Biochemist: The residue that catches my eye is a phenylalanine in a loop of the target, a tetratricopeptide repeat protein from an unclassified Myxococcus. The binder is a nanobody, and both chains are numbered sequentially, with no antibody scheme.

The target is: MRLEREGQVDRAIDVLTRAIAQAPEAAVLYSKLALILVHQRKDYRRAVELLERAVALEPNHPVFQQNLLKVTGLAAASPGPRKEEKRGLFARLTGRRS

The starting nanobody is: QVQLVESGGALVQPGGSLRLSCAASGFTSPPVFVRWYRQAPGKEREWVAGMFIRSGSTSYEDSVKGRFTISRDDARNTVYLQMNSLKPEDTAVYYCNVKTKNQYWGQGTQVTVSS

In silico complex, binder last:
Amino acid sequence: MRLEREGQVDRAIDVLTRAIAQAPEAAVLYSKLALILVHQRKDYRRAVELLERAVALEPNHPVFQQNLLKVTGLAAASPGPRKEEKRGLFARLTGRRS
Amino acid sequence: QVQLVESGGALVQPGGSLRLSCAASGFTSPPVFVRWYRQAPGKEREWVAGMFIRSGSTSYEDSVKGRFTISRDDARNTVYLQMNSLKPEDTAVYYCNVKTKNQYWGQGTQVTVSS
């Protein structure tokens, strides 16, 4: 049922949020929460922030890097504020997107 | 062709400063981050500093925090690493690294901190 599924997703978000408060340097927790937000809420902006935290905590982790790349692409394709020109290096790749 | 060209490496005395540059060209997809790594003789390559392109957020390895600063010049497609209070332990080849769908590396620039 949709309401039961929404409740299960909200519980998972709550569990991960509390786990992060108890272990703020456990990079995998940020990645897990980010993926829930991507798949269940399509909240790509918050997911990018969480994945950046995971990548900053474990800079060489290939899965975190790959997930950040994927979700950053989803965030850029979403309706909403776009800040590509202001952010810098390679921001002027717009001609190739067509 | 994707190219990353590091420059600015030099011999410098302890306590000195140096600015490294990474000039980027030829990218066909947006990068996610840019980083500096370094490799001292006989050691594995280690991460030093990074910047996430979308957010501009920066991060540093503990031993360089407060001494090194990553920055960028969008008009020149160039990333910098400002290195202050240099120590002999900072002696290494420094590499620029950019992540898109692929990982790209420059050829490196030698920094030597010695009396």
């Amino acid at each position: 049922m949709r309401l039961e599924r929404e409740g299960q997703v909200d519980r998972a978000i709550d569990v991960l949020t509390r786990a992060i408060a108890q272990a703020p340097e456990a990079a995998v927790l940020y990645s897990k929460l980010a993926l829930i937000l991507v798949h269940q809420r399509k909240d790509y902006r918050r997911a990018v922030e969480l994945l950046e935290r995971a990548v900053a905590l474990e800079p060489n982790h290939p899965v975190f890097q790959q997930n950040l790349l994927k979700v950053t692409g989803l965030a850029a394709a979403s309706p909403g504020p776009r800040k590509e020109e202001k952010r810098g290096l390679f921001a002027r790749l717009t001609g190739r997107r067509s | 062709q994707v190219q990353l060209v590091e420059s600015g490496g030099a011999l410098v005395q302890p306590g000195g400063s140096l600015r490294l540059s990474c000039a980027a060209s030829g990218f066909t997809s947006p990068p996610v981050f840019v980083r500096w790594y370094r490799q001292a003789p006989g050691k594995e390559r280690e991460w030093v500093a990074g910047m996430f392109i979308r957010s501009g957020s920066t991060s540093y390895e503990d031993s360089v925090k407060g001494r090194f600063t990553i920055s960028r010049d969008d008009a020149r497609n160039t990333v910098y690493l400002q290195m202050n209070s240099l120590k002999p332990e900072d002696t290494a080849v420094y590499y620029c690294n950019v992540k898109t769908k692929n990982q790209y590396w420059g050829q490196g620039t030698q920094v030597t901190v010695s009396s």

How do they meet?

Structural biologist: That phenylalanine, the target's F90, lies against the binder's A24, F27 and P31. Elsewhere, CDR1 and CDR2 rest on the target's helices, while the binder's R35, Y37, S55 and Q103 hydrogen-bond to the target's P59 backbone, N60, E52 and Q65, respectively. The structures, like every rise or fall in binding, come from computation, with no measurement to confirm them.

Biochemist: Call the best design so far the template, and compare each variant with it. In CDR2, the binder's F52 sits against the target's E52, V55, A56 and L68. Tell me whether F52Y affects binding.

Structural biologist: It seems to: predicted binding weakens sharply, and no reliable pose emerges. Tyrosine adds only a hydroxyl, so I infer that this largely nonpolar patch is particular about what sits on it.

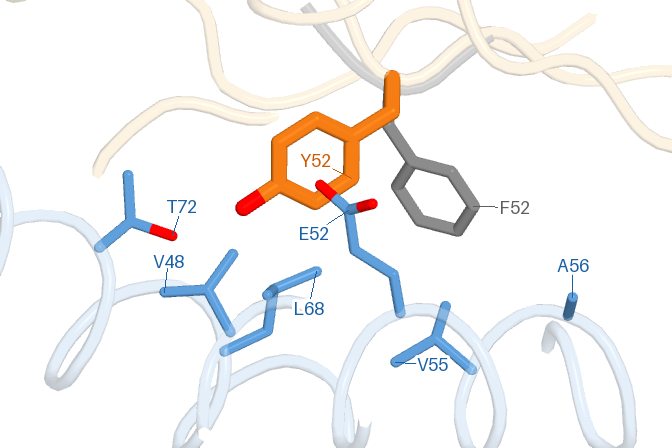
F52Y, laid onto the template's pose near the target's E52, V55, A56 and L68, with the old side chain gray, the new one orange and target residues blue. In every panel, a dashed line is a polar contact in that particular model; some don't hold up in repeat predictions, and the text doesn't count them.

Biochemist: Also in CDR2, R54 only grazes the target's R45, V48, T72, A75 and A76. Does R54Q make the binder less effective?

Structural biologist: No, it is predicted to be about equally effective. Glutamine brushes the target's V48, E52 and T72. One loose polar side chain replaces another, and the charge seems to matter little.

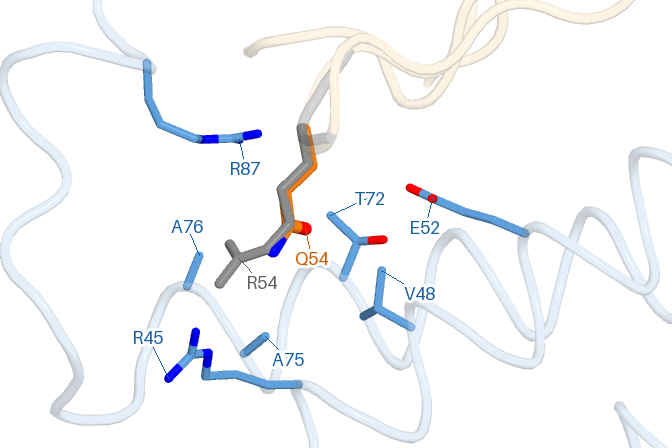
R54Q beside the target's R45, V48, E52 and T72.

Biochemist: R54F puts a ring in place of that same loosely held arginine. Would you class it as affinity-enhancing, affinity-reducing or neutral?

Structural biologist: Affinity-enhancing, by prediction, so it becomes the template. F54 packs against the target's R45 and V48. The pose shifts, and the binder's V32, I53 and K101 pick up the target's T72, F90 and L69, respectively. Since glutamine made no real difference, the benefit probably comes from a flat, nonpolar surface that suits both valine and an arginine side chain.

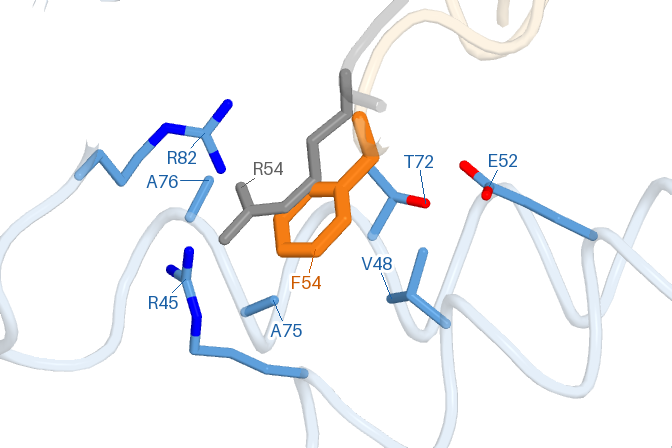
R54F with the target's R45, V48, E52 and T72.

Biochemist: In CDR1, V32 nestles against the target's L68, L69 and T72. Which binds more tightly, V32L or the template?

Structural biologist: The template is predicted to. Leucine keeps only L68. Elsewhere the target's R92 gains a hydrogen bond with the binder's S55 backbone, but also meets the binder's R72, a like charge. The longer side chain probably fits less well than compact valine.

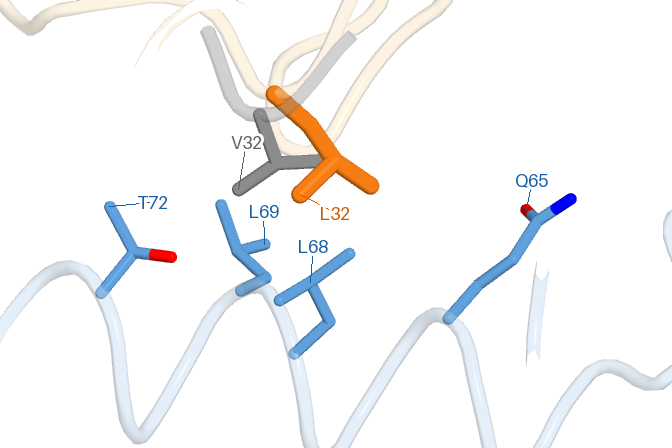
V32L among the target's Q65, L68, L69 and T72.

Biochemist: P30, in the same loop, has no lasting contact with the target. Which way does binding move with P30Y?

Structural biologist: The prediction stays roughly flat. Tyrosine reaches the target's T72 and L93, and the binder's V98 meets the target's F90, but these additions bring no evident benefit. The template stands.

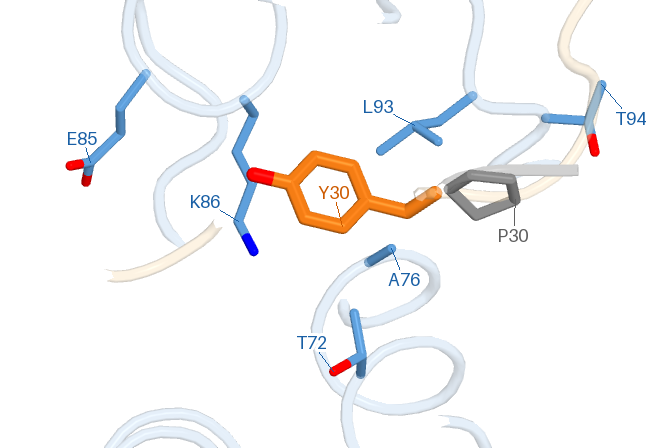
P30Y near the target's T72, A76, L93 and T94.

Biochemist: In CDR3, K99 just skims the target's Q65. Tell me whether K99N affects binding.

Structural biologist: It seems to: modelled binding weakens. Asparagine skims the target's L69 instead. The binder's F33 gains the target's L68 and L69, and its R35 hydrogen-bonds to Q65, but R35 stops packing on the target's P59 and the binder's K101 leaves L69. Those mixed shifts offer no clear explanation.

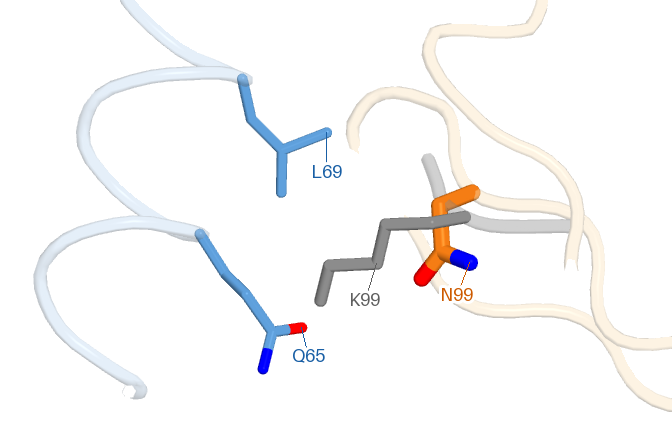
K99N with the target's Q65 and L69.

Biochemist: Next door, T100 makes only glancing contact with the target's L69. Does T100S make the binder less effective?

Structural biologist: No, more effective in the prediction, and it joins R54F in the template. Serine's contact with L69 is just as faint, and the binder's K101 stops packing there, so the contacts don't explain the gain. Dropping a methyl group might let the loop settle more easily, but that is a guess.

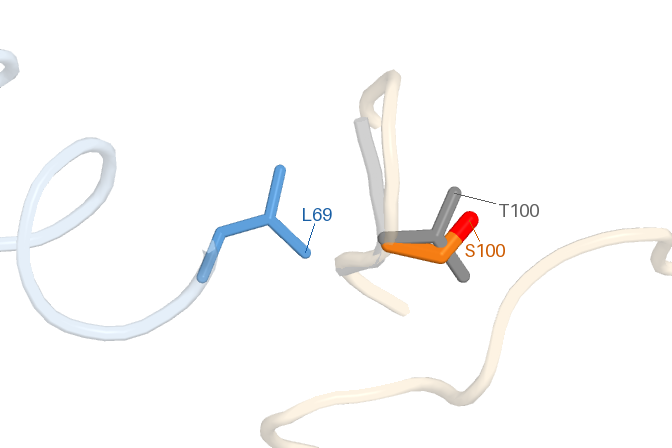
T100S beside the target's L69.

Biochemist: Take P30S and I53A together. P30 now brushes the target's L89, and I53, in CDR2, leans on its F90. How would you classify the pair?

Structural biologist: As affinity-reducing, computationally. S30 holds no steady contact, while A53 still meets F90. The binder's A24 and N77 gain the target's L89 and G88, and its F33 loses the target's V55. Losing proline's rigidity or isoleucine's bulk could matter, but this variant can't separate them.

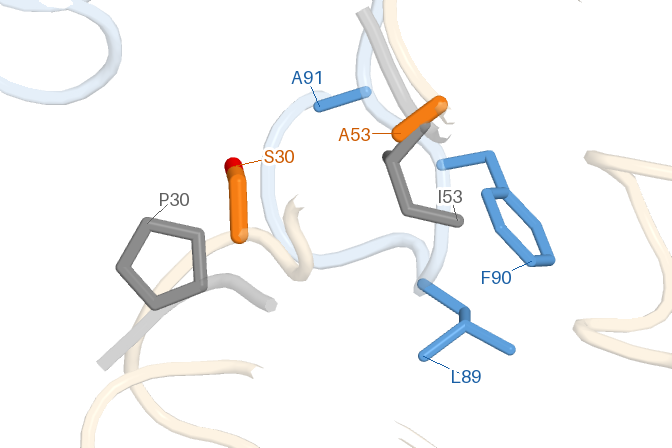
P30S and I53A near the target's L89, F90 and A91.

Biochemist: Now pair I53A with K99A, where the template has I53 on the target's F90 and K99 skimming its Q65. Which binds more tightly?

Structural biologist: The variant is predicted to, and both changes enter the template. The pose shifts, leaving A53 just within reach of the target's E52, and A99 of its L69. The binder's R35 and Y37 gain hydrogen bonds to the target's Q65 and N60, though R35 no longer packs on P59. The binder's F33 trades the target's V55 and Q65 for L68. Smaller side chains may allow better seating, but neither change can take the credit alone.

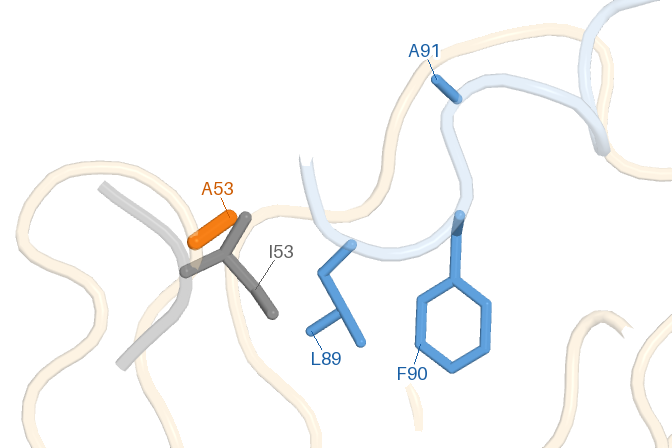
I53A with the target's L89, F90 and A91.

Biochemist: In this template, P30 rests on the target's T94. Which way does binding move with P30S alone?

Structural biologist: Essentially nowhere, by prediction. Serine gives up T94, and the binder's R72 gains the target's F90. Proline looks dispensable here, although this differs from the template on which the earlier pair lost ground. We keep P30.

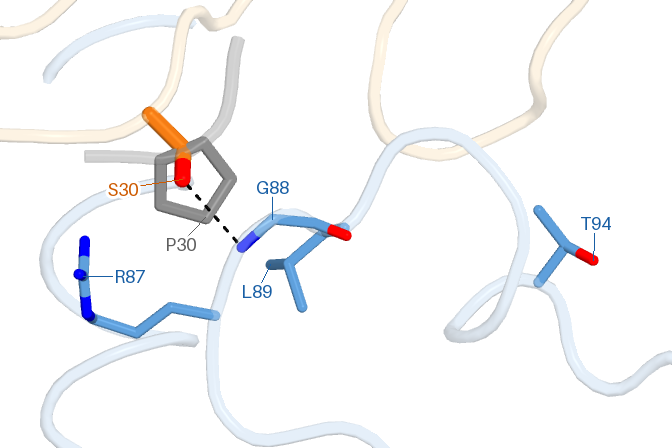
P30S near the target's G88, L89 and T94.

Biochemist: K101 in CDR3 is now only at the fringe of the target's L69. Tell me whether K101V affects binding.

Structural biologist: It doesn't appear to in the prediction. Valine stays at the same fringe. A nonpolar side chain presumably gains little unless it comes close enough to bury some surface.

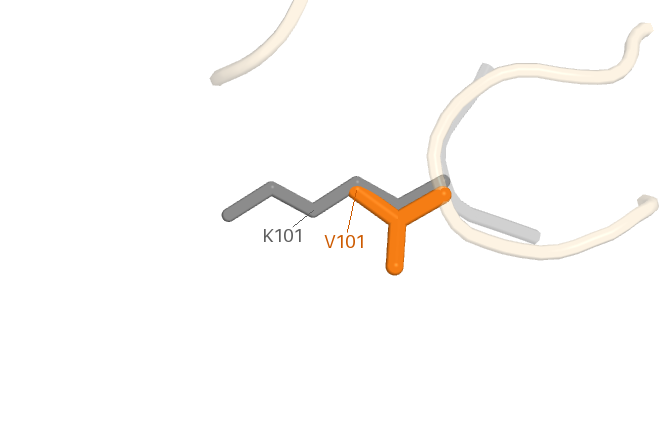
K101V, with no target residue close enough to be drawn.

Biochemist: V32 still contacts the target's L68, L69 and T72. Does V32L make this newer template less effective?

Structural biologist: Yes, the modelled loss is large. Leucine keeps L69 and T72 but loses L68. The binder's R35 and Q103 also lose their hydrogen bonds to the target's Q65, and Y37 loses its bond to N60. On both templates leucine covers less of the patch than valine, which suggests a poor fit that here disturbs the polar contacts too.

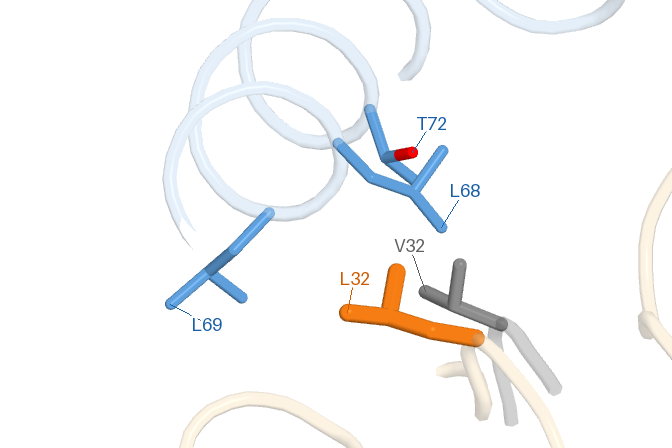
V32L against the target's L68, L69 and T72.

Biochemist: S29 in CDR1 has only a faint contact with the target's T94. Is S29G affinity-enhancing, affinity-reducing or neutral?

Structural biologist: Neutral, as computed. Glycine makes no persistent contact, and the pose shifts: the binder's P31 and V34 leave the target's F90, and its R72 leaves L89. Those contacts with the target's loop may therefore be individually expendable. The template is unchanged.

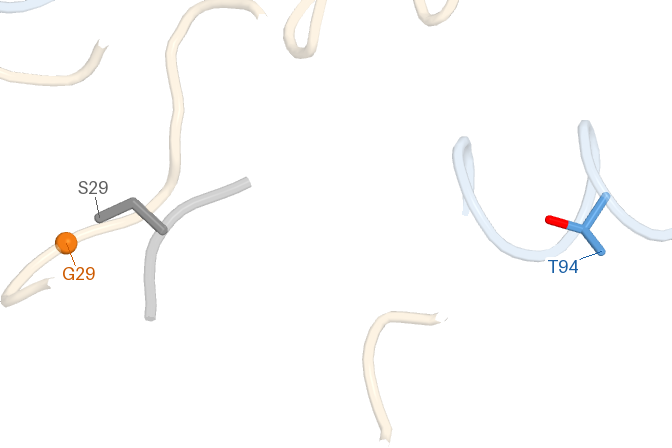
S29G beside the target's T94.

Biochemist: Its neighbor T28 grazes the target's T94 and R96. Which binds more tightly, T28N or the template?

Structural biologist: Neither; the predictions look equivalent. Asparagine finds no steady partner, and threonine's light contacts were probably worth little.

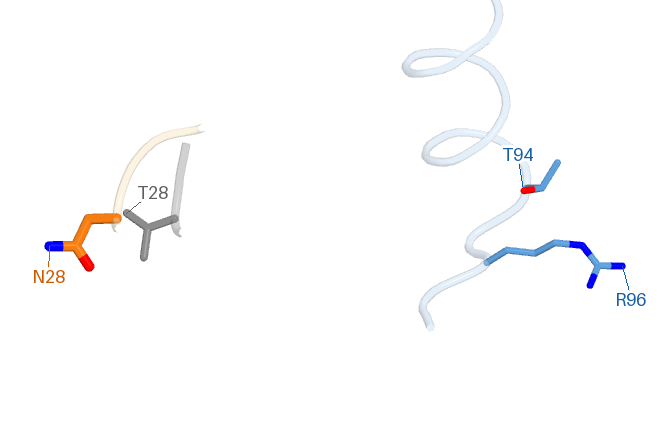
T28N near the target's T94 and R96.

Biochemist: And T28A, which shrinks that same threonine beside the target's T94 and R96: which way does binding move?

Structural biologist: It is expected to stay about level. Alanine still grazes T94, and the binder's F33 adds the target's L69. The position seems not to need a polar group, and the template keeps T28.

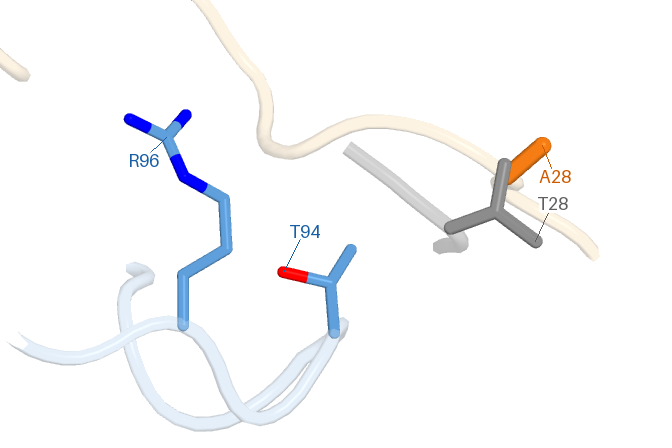
T28A with the target's T94 and R96.

Biochemist: F27, also in CDR1, now lightly brushes the target's L93 and T94. Tell me whether F27Y affects binding.

Structural biologist: Not appreciably, according to the prediction. Tyrosine has no lasting contact, and the binder's R72 lets go of the target's L89. The hydroxyl that was so costly at the binder's position 52 is tolerated here, probably because this ring is scarcely engaged with the target.

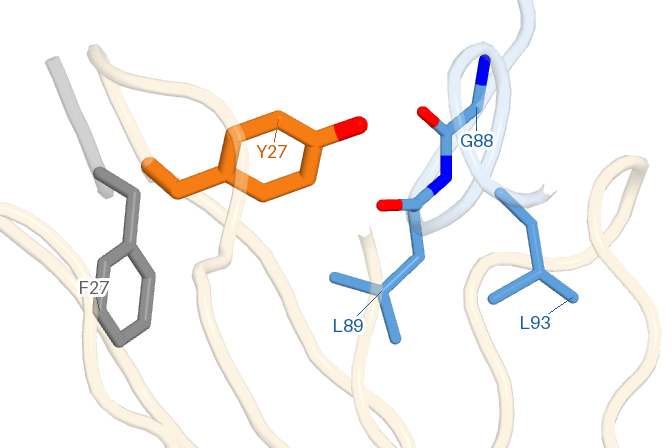
F27Y near the target's G88, L89 and L93.

Biochemist: F33 in CDR1 lies against the target's L68. Does F33M make the binder less effective?

Structural biologist: Yes, less effective by prediction. Methionine keeps L68 and adds the target's Q65, but the binder's R35 and Y37 lose their hydrogen bonds to the target's P59 backbone and N60. The rigid ring may hold this face in register in a way that a flexible chain cannot.

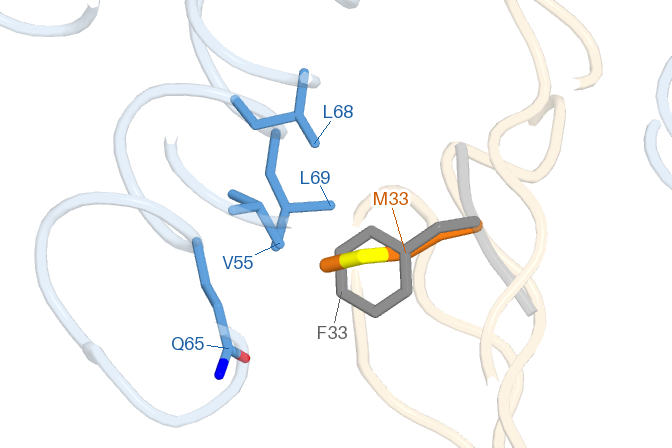
F33M among the target's V55, Q65, L68 and L69.

Biochemist: Combine T28L with V32F. T28 grazes the target's T94 and R96, and V32 sits on its L68, L69 and T72. How do you classify that?

Structural biologist: As strongly affinity-reducing in the prediction, with no trustworthy pose. I suspect V32F, since position 32 already took leucine badly and position 28 accepted both asparagine and alanine. Still, neither change appears on its own.

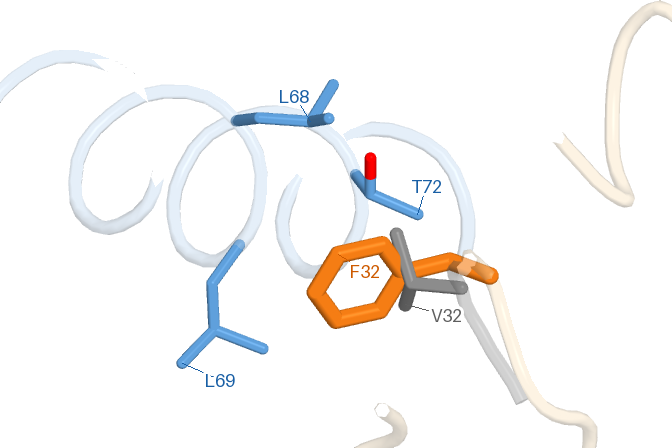
V32F with the target's L68, L69 and T72.

Biochemist: Consider F52L with S100K. F52 covers the target's E52, V55, A56 and L68, while S100 is barely in reach of its L69. Which binds more tightly, variant or template?

Structural biologist: The template, by a wide predicted margin, and the variant finds no dependable pose. Leucine may fill the patch less well than phenylalanine, or a long, charged lysine may be unwelcome where the smaller serine helped. Either or both could be responsible.

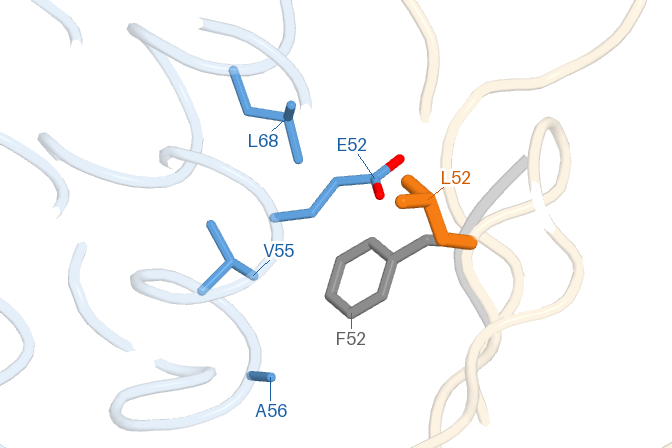
F52L, laid onto the template's pose beside the target's E52, V55, A56 and L68.

Biochemist: So which design comes out best overall?

Structural biologist: The one carrying I53A, R54F, K99A and T100S. It is predicted to bind far better than the starting nanobody, with moderate confidence in the modelled interface.

Its sequence is: QVQLVESGGALVQPGGSLRLSCAASGFTSPPVFVRWYRQAPGKEREWVAGMFAFSGSTSYEDSVKGRFTISRDDARNTVYLQMNSLKPEDTAVYYCNVASKNQYWGQGTQVTVSS

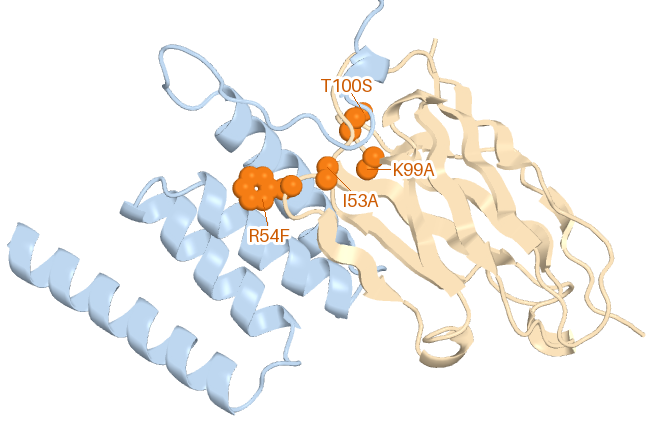
The whole final complex, with the target pale blue, the binder pale orange and the side chains that differ from the start as orange spheres.

Biochemist: What does this target want from a binder?

Structural biologist: The predictions favor well-fitted nonpolar side chains on its helices. That means phenylalanine at binder position 52, over the target's E52, V55, A56 and L68, and another at 54, against its R45, V48 and E49. They favor compact valine at 32, on the target's L68, L69 and T72, and a ring at 33, on L68.

Hydrogen bonds border that core: the binder's R35 to the target's P59 backbone and Q65, Y37 to N60, Q103 to Q65, and S55 to E52. Losing several of these accompanies weaker predicted binding. The target's F90 lies among the binder's A24, P31, V34 and V79, though contacts with that loop come and go more freely.

Small residues are favored away from the core: serine at binder position 100, and alanines at 53 and 99, supported only as a pair. Positions 27 to 30 and 101 tolerate the single changes tried but gain nothing from them. The predictions argue against a hydroxyl on the ring at 52, extra bulk at 32, flexible methionine at 33 and asparagine at 99.